# Fitting a nanobody to the acetylase RimI

The starting design is a 116-residue nanobody modelled against a mostly helical surface of RimI, the ribosomal protein S18 acetylase, from the Terrabacteria group.

Target sequence: MHIRRLNPEDAMSFRELRLRALKDHPDAFGTSYEEAANLSIEKTAEKLKPSPDAFVLGAFDEAGKLVGMVGFHREKGMKKRHKGVIWGMYCLPECRGKGVGKALLAEAVKRARKMKGLELITLRVVASNDPAKNLYLSVGFRTWGKEPRSLKIGSRYMDQELMVLDFG

Starting nanobody: QVQLQESGGGLVQAGGSLRLSCVASGRTLSDNTMVWFRQAPGKERKFVAAIKGGATVYAESVKGRFTISRDNAKNTVHLQMNSLKPEDTAVYYCHSYNYLRNEDYWGKGTQVTVSS

This is the structural model for those sequences.
Amino acid sequence: MHIRRLNPEDAMSFRELRLRALKDHPDAFGTSYEEAANLSIEKTAEKLKPSPDAFVLGAFDEAGKLVGMVGFHREKGMKKRHKGVIWGMYCLPECRGKGVGKALLAEAVKRARKMKGLELITLRVVASNDPAKNLYLSVGFRTWGKEPRSLKIGSRYMDQELMVLDFG
Amino acid sequence: QVQLQESGGGLVQAGGSLRLSCVASGRTLSDNTMVWFRQAPGKERKFVAAIKGGATVYAESVKGRFTISRDNAKNTVHLQMNSLKPEDTAVYYCHSYNYLRNEDYWGKGTQVTVSS
């Protein structure tokens, strides 16, 4: 298993893995399956172009298959650029329990710590998702709040916990 | 029992062309992503091109020279390789995946050798 930044030639595998993630866990992500399915491959590739403020990491198995992902972006605006956001954390079920999620998250944090002026990373996690929360805790995140009715899915609502990793 | 069989490899001089084919058997893979990878001796397997539906993606090193295409009626994917260079020398592998169906199939590869 190795971890690297995704680039535009990974667009098709990234899109398909993300669609799997949204189908498996519609309650865990802000983007709907339908919204992601309608995004063109060209726009997906554009999202993966090199950026000083954002990246997506992929975990790859020995055969070169993309099996996990995590996204990062810096908050926009002069008053917010000290903050970053982790999003889109997902690993295929057959890779769970093998440390892939922790390795992805640790690498994302490592890269974020090297970004000049970045002081903390935030994320949101559905309040009932104990496996994801435990993963984030294991890397040093802590819960600081809970956003009621953070996601609306049909007539159902999902609360999300707000988590932070403070570099300092 | 899905099987992928590559063909069309061989020895060719720089500047030449080859057309690779990958035929799937067992069932129709029209809703799968079909991918070509290549692996030079002692190197990691590298992405070359992918196709799903009408959408295609290419590695930067092959854009404008290679074309991936697909014939769903024959359950076949092709890689047309033009303007071949010695650095294109590798074993070329066909790969089929569908994450929603939990499918992941690999061919055994076909050798492409480009001489100077």

Numbering runs sequentially along each chain, without an antibody scheme. The binder's Thr33, Lys52 and Val57 gather around target Met12, and Lys52 forms a salt bridge with target Glu16. In CDR3, Tyr97 rests against target Ser13 and Glu16, while Tyr99 reaches across Leu17 to the target's loop residues Leu66 and Leu92. Framework residues Phe47 and Trp106 touch target Glu9 and Ala63, respectively.

All structures and binding effects here are computed and await experimental testing.

## Round 1: Asn102 to Asp and Asp104 to Phe

In CDR3, Asn102 only grazes target Arg20 and Glu94, while Asp104 forms a salt bridge with target Lys65. In the prediction, changing them to Asp and Phe seems to help binding, and both edits are carried forward.

Asp102 gains a salt bridge with Arg20, despite the nearby negative charge of Glu94, and Phe104 lies against Lys65. Binder Thr33 and the Tyr99 backbone gain hydrogen bonds to target Glu16, although Lys52 and Tyr99 lose some packing. Neither edit can be credited alone.

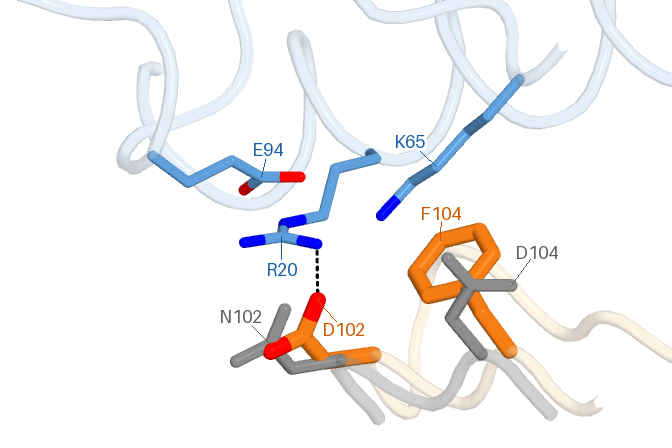
Asn102 to Asp and Asp104 to Phe, with old side chains gray, new ones orange, and target Arg20, Lys65 and Glu94 blue. Dashes in these pictures mark polar contacts in a single prediction; the text follows the consensus of the predictions, so the two can differ.

## Round 2: Thr33 to Asp

Thr33 in CDR1 touches target Met12 and hydrogen-bonds to Glu16. The Asp variant is predicted to bind far more weakly than the best design so far and is dropped.

No reliable bound arrangement emerges. A carboxylate here would probably repel Glu16 and sit poorly against nonpolar Met12.

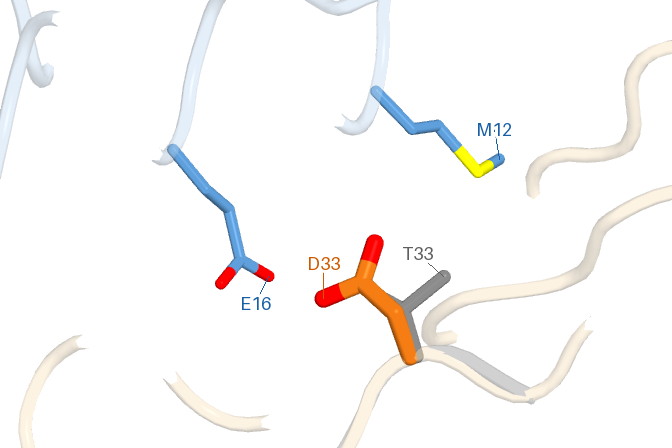
Thr33 to Asp, overlaid on the earlier pose beside target Met12 and Glu16.

## Round 3: Lys52 to Arg and Tyr99 to Thr

Lys52 in CDR2 contacts target Met12 and Glu16. Tyr99 lies against target Glu16, Leu17, Leu66 and Leu92 and hydrogen-bonds to the Leu66 backbone. With Arg and Thr in their places, modelled binding is far looser, and neither edit is kept.

The variant cannot be placed with confidence. Threonine is probably too short to span the leucines, though arginine may share the blame.

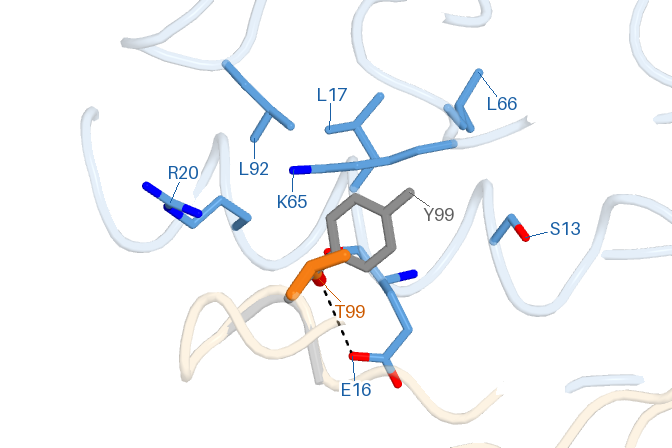
Tyr99 to Thr, with target Leu17, Leu66 and Leu92.

## Round 4: Val57 to Ile

Val57 in CDR2 now touches target Glu9 and Met12. For this binder, isoleucine is predicted to help binding, and the edit joins the best design so far.

Ile57 keeps Met12 and trades Glu9 for target Ile41. Its extra carbon plausibly improves the fit between these nonpolar side chains.

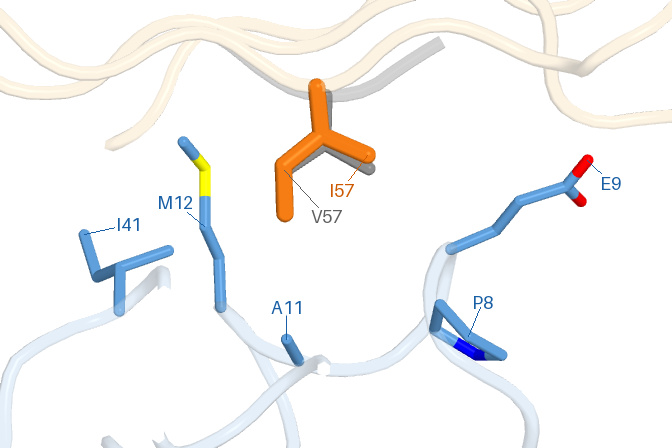
Val57 to Ile, with target Glu9, Met12 and Ile41.

## Round 5: Lys52 to Tyr

Lys52 leans on target Met12 and pairs its charge with Glu16. Swapping in tyrosine is expected to leave an about equally good binder, so lysine stays.

Tyr52 retains the Met12 contact without the salt bridge. Either that bridge contributes little, or the ring makes up for it.

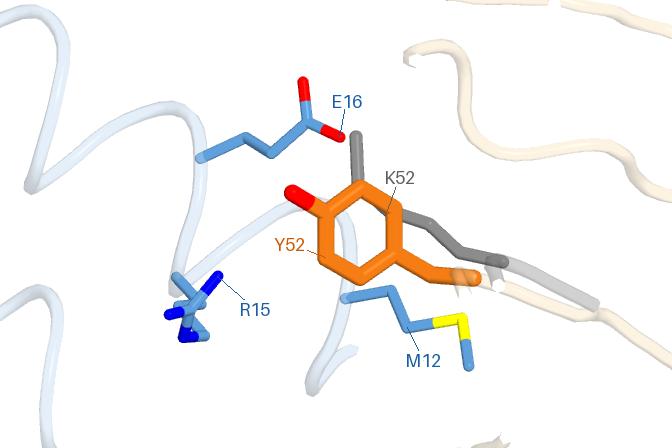
Lys52 to Tyr, with target Met12, Arg15 and Glu16.

## Round 6: Tyr58 to Phe and Tyr97 to Trp

Tyr58 in CDR2 only brushes target Glu9. Tyr97 contacts target Ser13 and Glu16 and hydrogen-bonds to the Ser13 backbone. As modelled, the change to Phe and Trp seems to hurt binding, and both tyrosines stay.

Phe58 remains peripheral, while Trp97 touches target Met12 and Ser13 and hydrogen-bonds to Glu16. The larger ring may fit less comfortably, but the contacts show no clear cause and the edits are not separated.

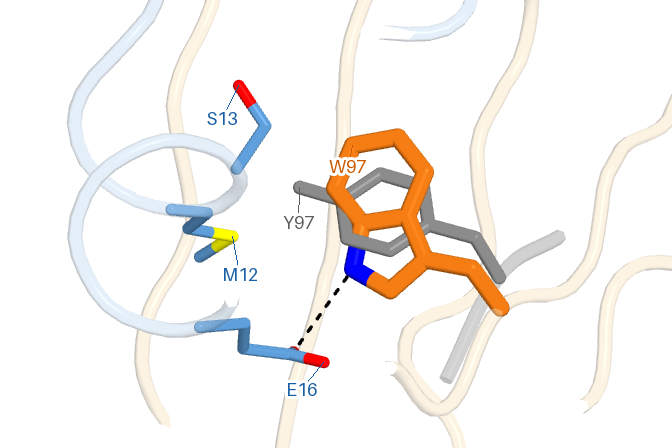
Tyr97 to Trp, with target Met12, Ser13 and Glu16.

## Round 7: Tyr99 to Ile

Tyr99 stretches from target Ser13, Glu16 and Leu17 to Leu66 and Leu92, with its backbone hydrogen-bonded to Glu16 and Arg20. The Ile variant is a weaker predicted binder than the best design so far and is set aside.

Ile99 keeps the helix contacts and its own backbone bonds but loses Leu66 and Leu92, including the hydrogen bond to Leu66. Nonpolar character apparently cannot replace tyrosine's reach and hydroxyl.

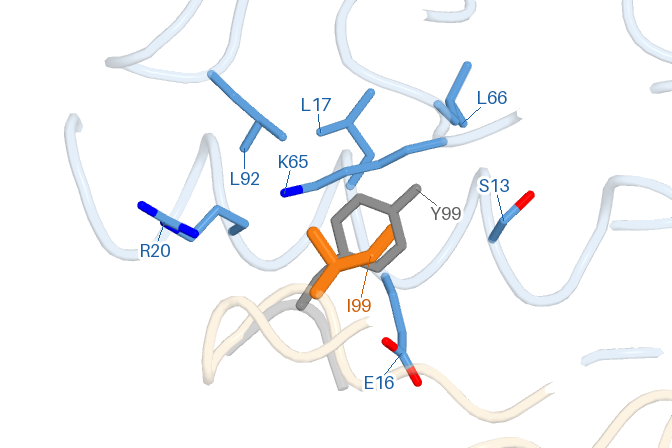
Tyr99 to Ile, with target Leu17, Arg20, Leu66 and Leu92.

## Round 8: Ile57 to Val and Tyr99 to Met

Ile57 touches target Met12 and Ile41, and Tyr99 spans the target's leucines. With Val and Met substituted, the computed result is a looser binder, which is not kept.

Val57 returns from Ile41 to target Glu9, and Met99 holds the helix but misses target Leu66 and Leu92. Undoing round 4 probably costs something, so methionine's share is uncertain.

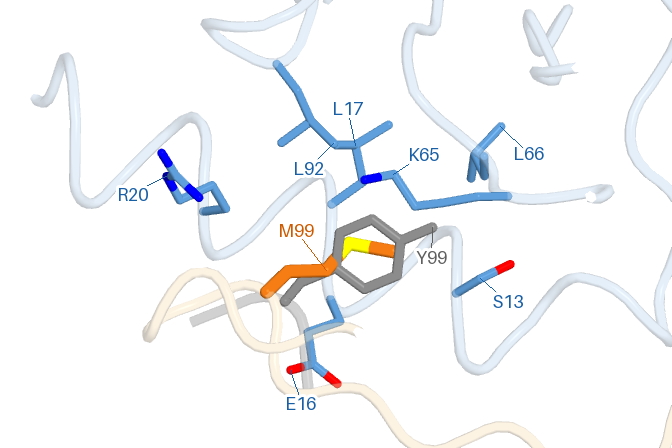
Tyr99 to Met, with target Glu16, Leu17, Leu66 and Leu92.

## Round 9: Ile57 to Tyr and Tyr99 to Asp

The same residues, facing target Met12 and Ile41 and the leucine patch, now become Tyr and Asp. The pair greatly hinders predicted binding and is discarded.

The bound geometry is uncertain. Asp99 would bring a charge to nonpolar surface near target Glu16, and Tyr57 may be too bulky; either could be responsible.

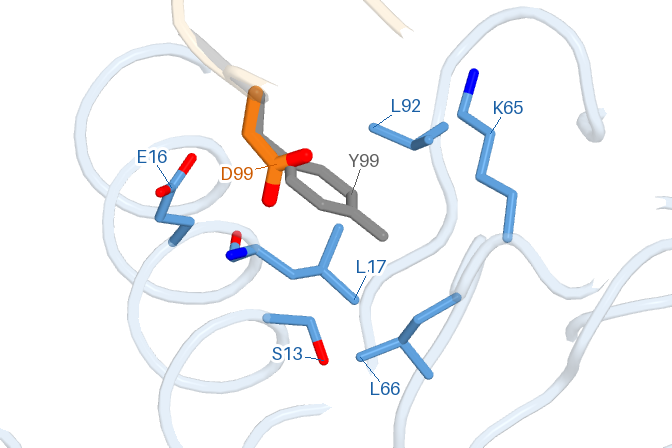
Tyr99 to Asp, overlaid on the earlier pose beside target Glu16, Leu17, Leu66 and Leu92.

## Round 10: Tyr99 to Gln

Tyr99 offers a ring to the target's leucines and a hydroxyl to the Leu66 backbone. Swapping in glutamine is expected to leave a much weaker binder, so tyrosine remains.

There are no dependable new contacts to examine. Since glutamine can hydrogen-bond yet fares worse than isoleucine, nonpolar surface probably matters here.

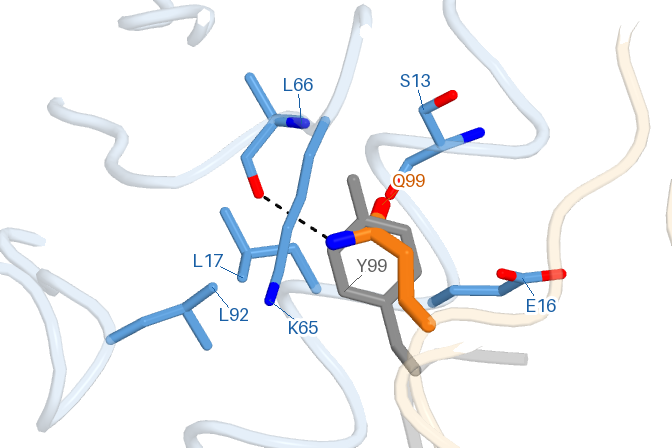
Tyr99 to Gln, with target Leu17, Leu66 and Leu92.

## Round 11: Ala50 to Pro

Ala50 in CDR2 sits against target Met12. In the prediction, proline seems to hurt binding severely, and alanine is retained.

Pro50 still touches Met12, but binder Lys52, Ala55 and Tyr99 lose contact with target Met12, Ile41 and Ser13, respectively. Proline restricts the backbone and lacks an amide hydrogen, so it may distort the support for these residues.

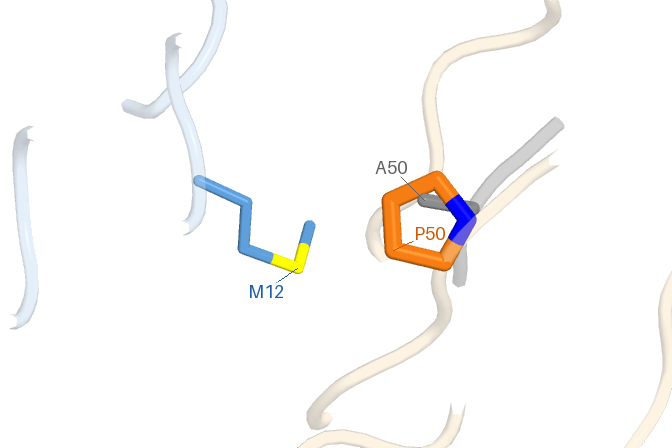
Ala50 to Pro, with target Met12.

## Round 12: Asp102 to Ser

Asp102 pairs with target Arg20 but lies close to acidic Glu94. The Ser variant is about level with the best design so far in predicted binding, and aspartate stays.

Ser102 hydrogen-bonds to Arg20. That bond, together with relief from repulsion by Glu94, may offset the lost salt bridge.

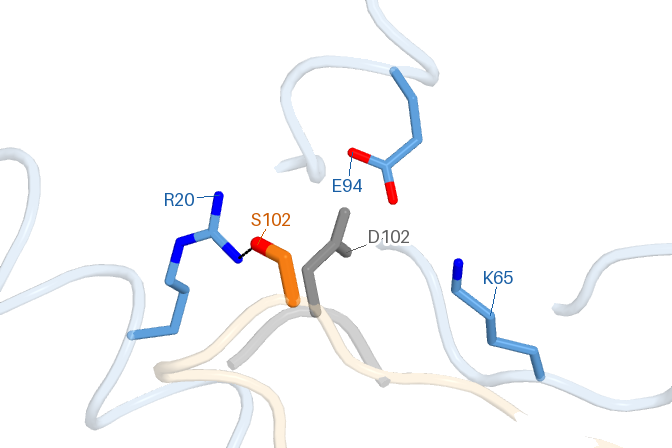
Asp102 to Ser, with target Arg20, Lys65 and Glu94.

## Round 13: Tyr97 to Leu and Leu100 to Ala

In CDR3, Tyr97 meets target Ser13 and Glu16, and Leu100 rests on target Arg20. With Leu and Ala substituted, modelled binding is about as tight as before, and the edits are not adopted.

Leu97 touches only Glu16, and Ala100 makes no lasting contact. A new salt bridge from binder Asp102 to target Lys65 may compensate, or the lost contacts may be worth little.

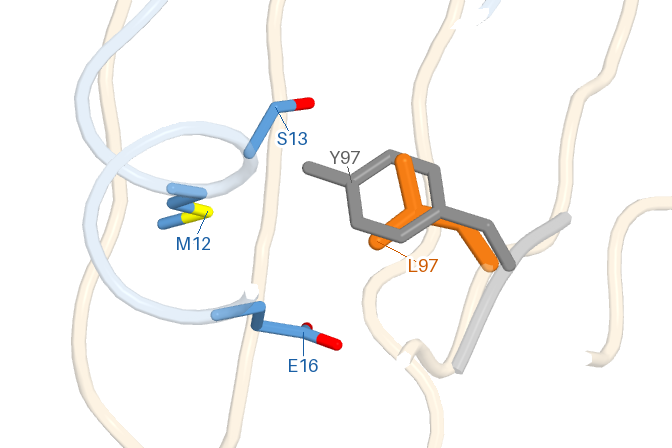
Tyr97 to Leu, with target Met12, Ser13 and Glu16.

## Round 14: Asn98 to Glu

Asn98 in CDR3 makes only glancing contact with target Glu16. For this binder, glutamate is predicted to hinder binding greatly, and it is rejected.

No trustworthy complex results. Repulsion from Glu16 is a likely cause, since charges act on each other even without close contact.

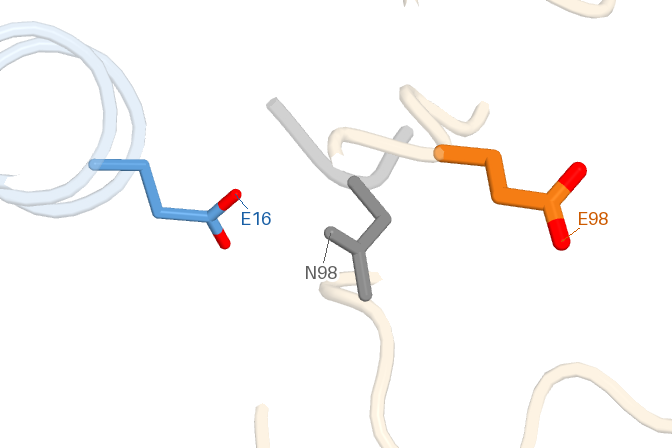
Asn98 to Glu, overlaid on the earlier pose beside target Glu16.

## Round 15: Tyr99 to Lys

Tyr99 touches target Glu16 as well as the leucine patch. Swapping in lysine is expected to leave a far weaker binder, so the design is unchanged.

The variant's placement is unresolved. Any attraction to Glu16 is probably outweighed by losing the ring and bringing a charge among leucines.

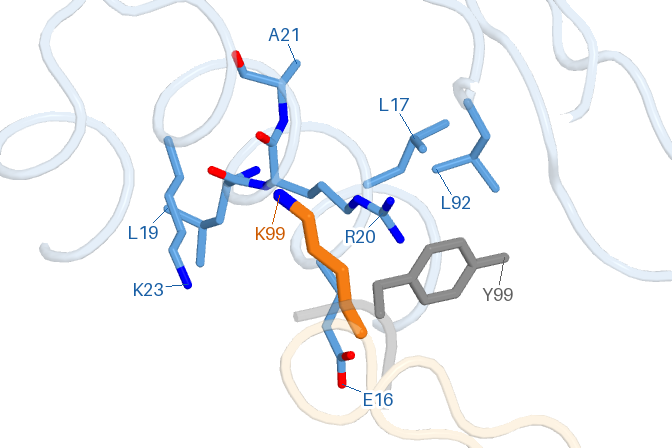
Tyr99 to Lys, overlaid on the earlier pose beside target Glu16, Leu17, Arg20 and Leu92.

## Round 16: Ala50 to His and Leu100 to Glu

Ala50 touches target Met12, and Leu100 lies along target Arg20. As computed, the change to His and Glu seems to hurt binding badly, and neither is kept.

No convincing binding mode appears. Histidine may crowd Met12, and glutamate brings another negative charge to CDR3, but their effects cannot be separated.

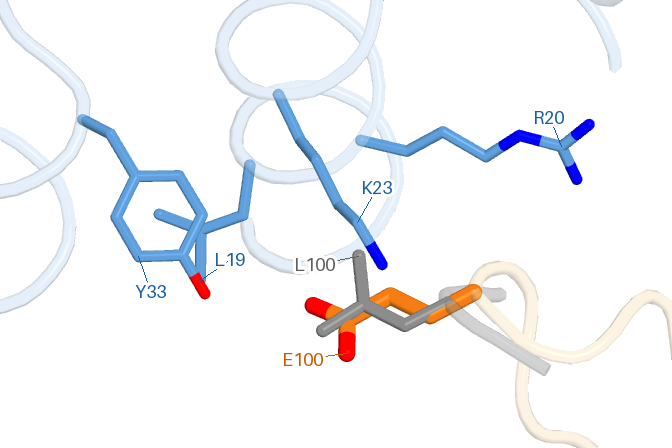
Leu100 to Glu, overlaid on the earlier pose beside target Leu19, Arg20, Lys23 and Tyr33.

## Round 17: Tyr97 to Phe

Tyr97 lies on target Ser13 and Glu16, with its hydroxyl bonded to the Ser13 backbone. The Phe variant is a stronger predicted binder than the best design so far and is kept.

Phe97 gives up the hydrogen bond, still touches both residues and adds target Met12. The hydroxyl may not have repaid the cost of shedding water, and the ring may settle better without it.

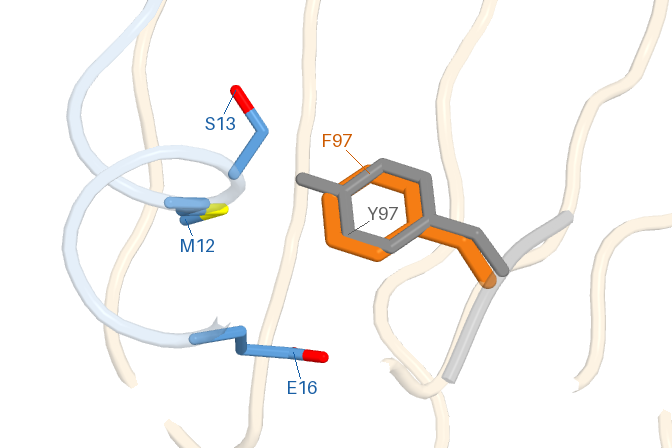
Tyr97 to Phe, with target Met12, Ser13 and Glu16.

## The resulting design and what RimI favors

The best design overall carries Val57 to Ile, Tyr97 to Phe, Asn102 to Asp and Asp104 to Phe. It is predicted to bind far better than the start, and its interface is modelled with confidence.

Final nanobody: QVQLQESGGGLVQAGGSLRLSCVASGRTLSDNTMVWFRQAPGKERKFVAAIKGGATIYAESVKGRFTISRDNAKNTVHLQMNSLKPEDTAVYYCHSFNYLRDEFYWGKGTQVTVSS

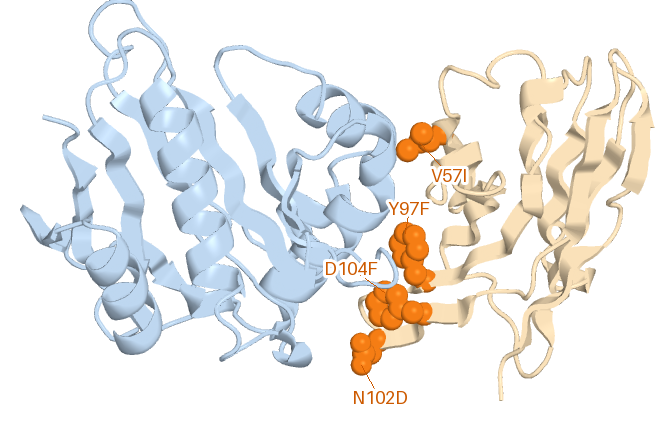
The final complex, with the target pale blue, the binder pale orange and the changed side chains as orange spheres.

The predictions favor nonpolar cover for target Met12 and Ile41, supplied by isoleucine at binder position 57, phenylalanine at 97 and a small alanine at 50. They favor tyrosine at 99 over every replacement tried, probably because it links the target's helix to Leu66 and Leu92 through both ring and hydroxyl.

Around this core, they favor threonine at 33 as a hydrogen-bond partner for target Glu16, and Asp or Ser at 102 facing target Arg20. Phe104 belongs to a favorable pair of edits but is untested alone. Position 52 accepts Lys or Tyr, and 100 tolerates Ala, at least alongside Leu97.

The predictions argue against acidic residues at 33 and 98 near target Glu16, charged or nonaromatic polar residues at 99, and proline, or possibly a bulky side chain, at 50.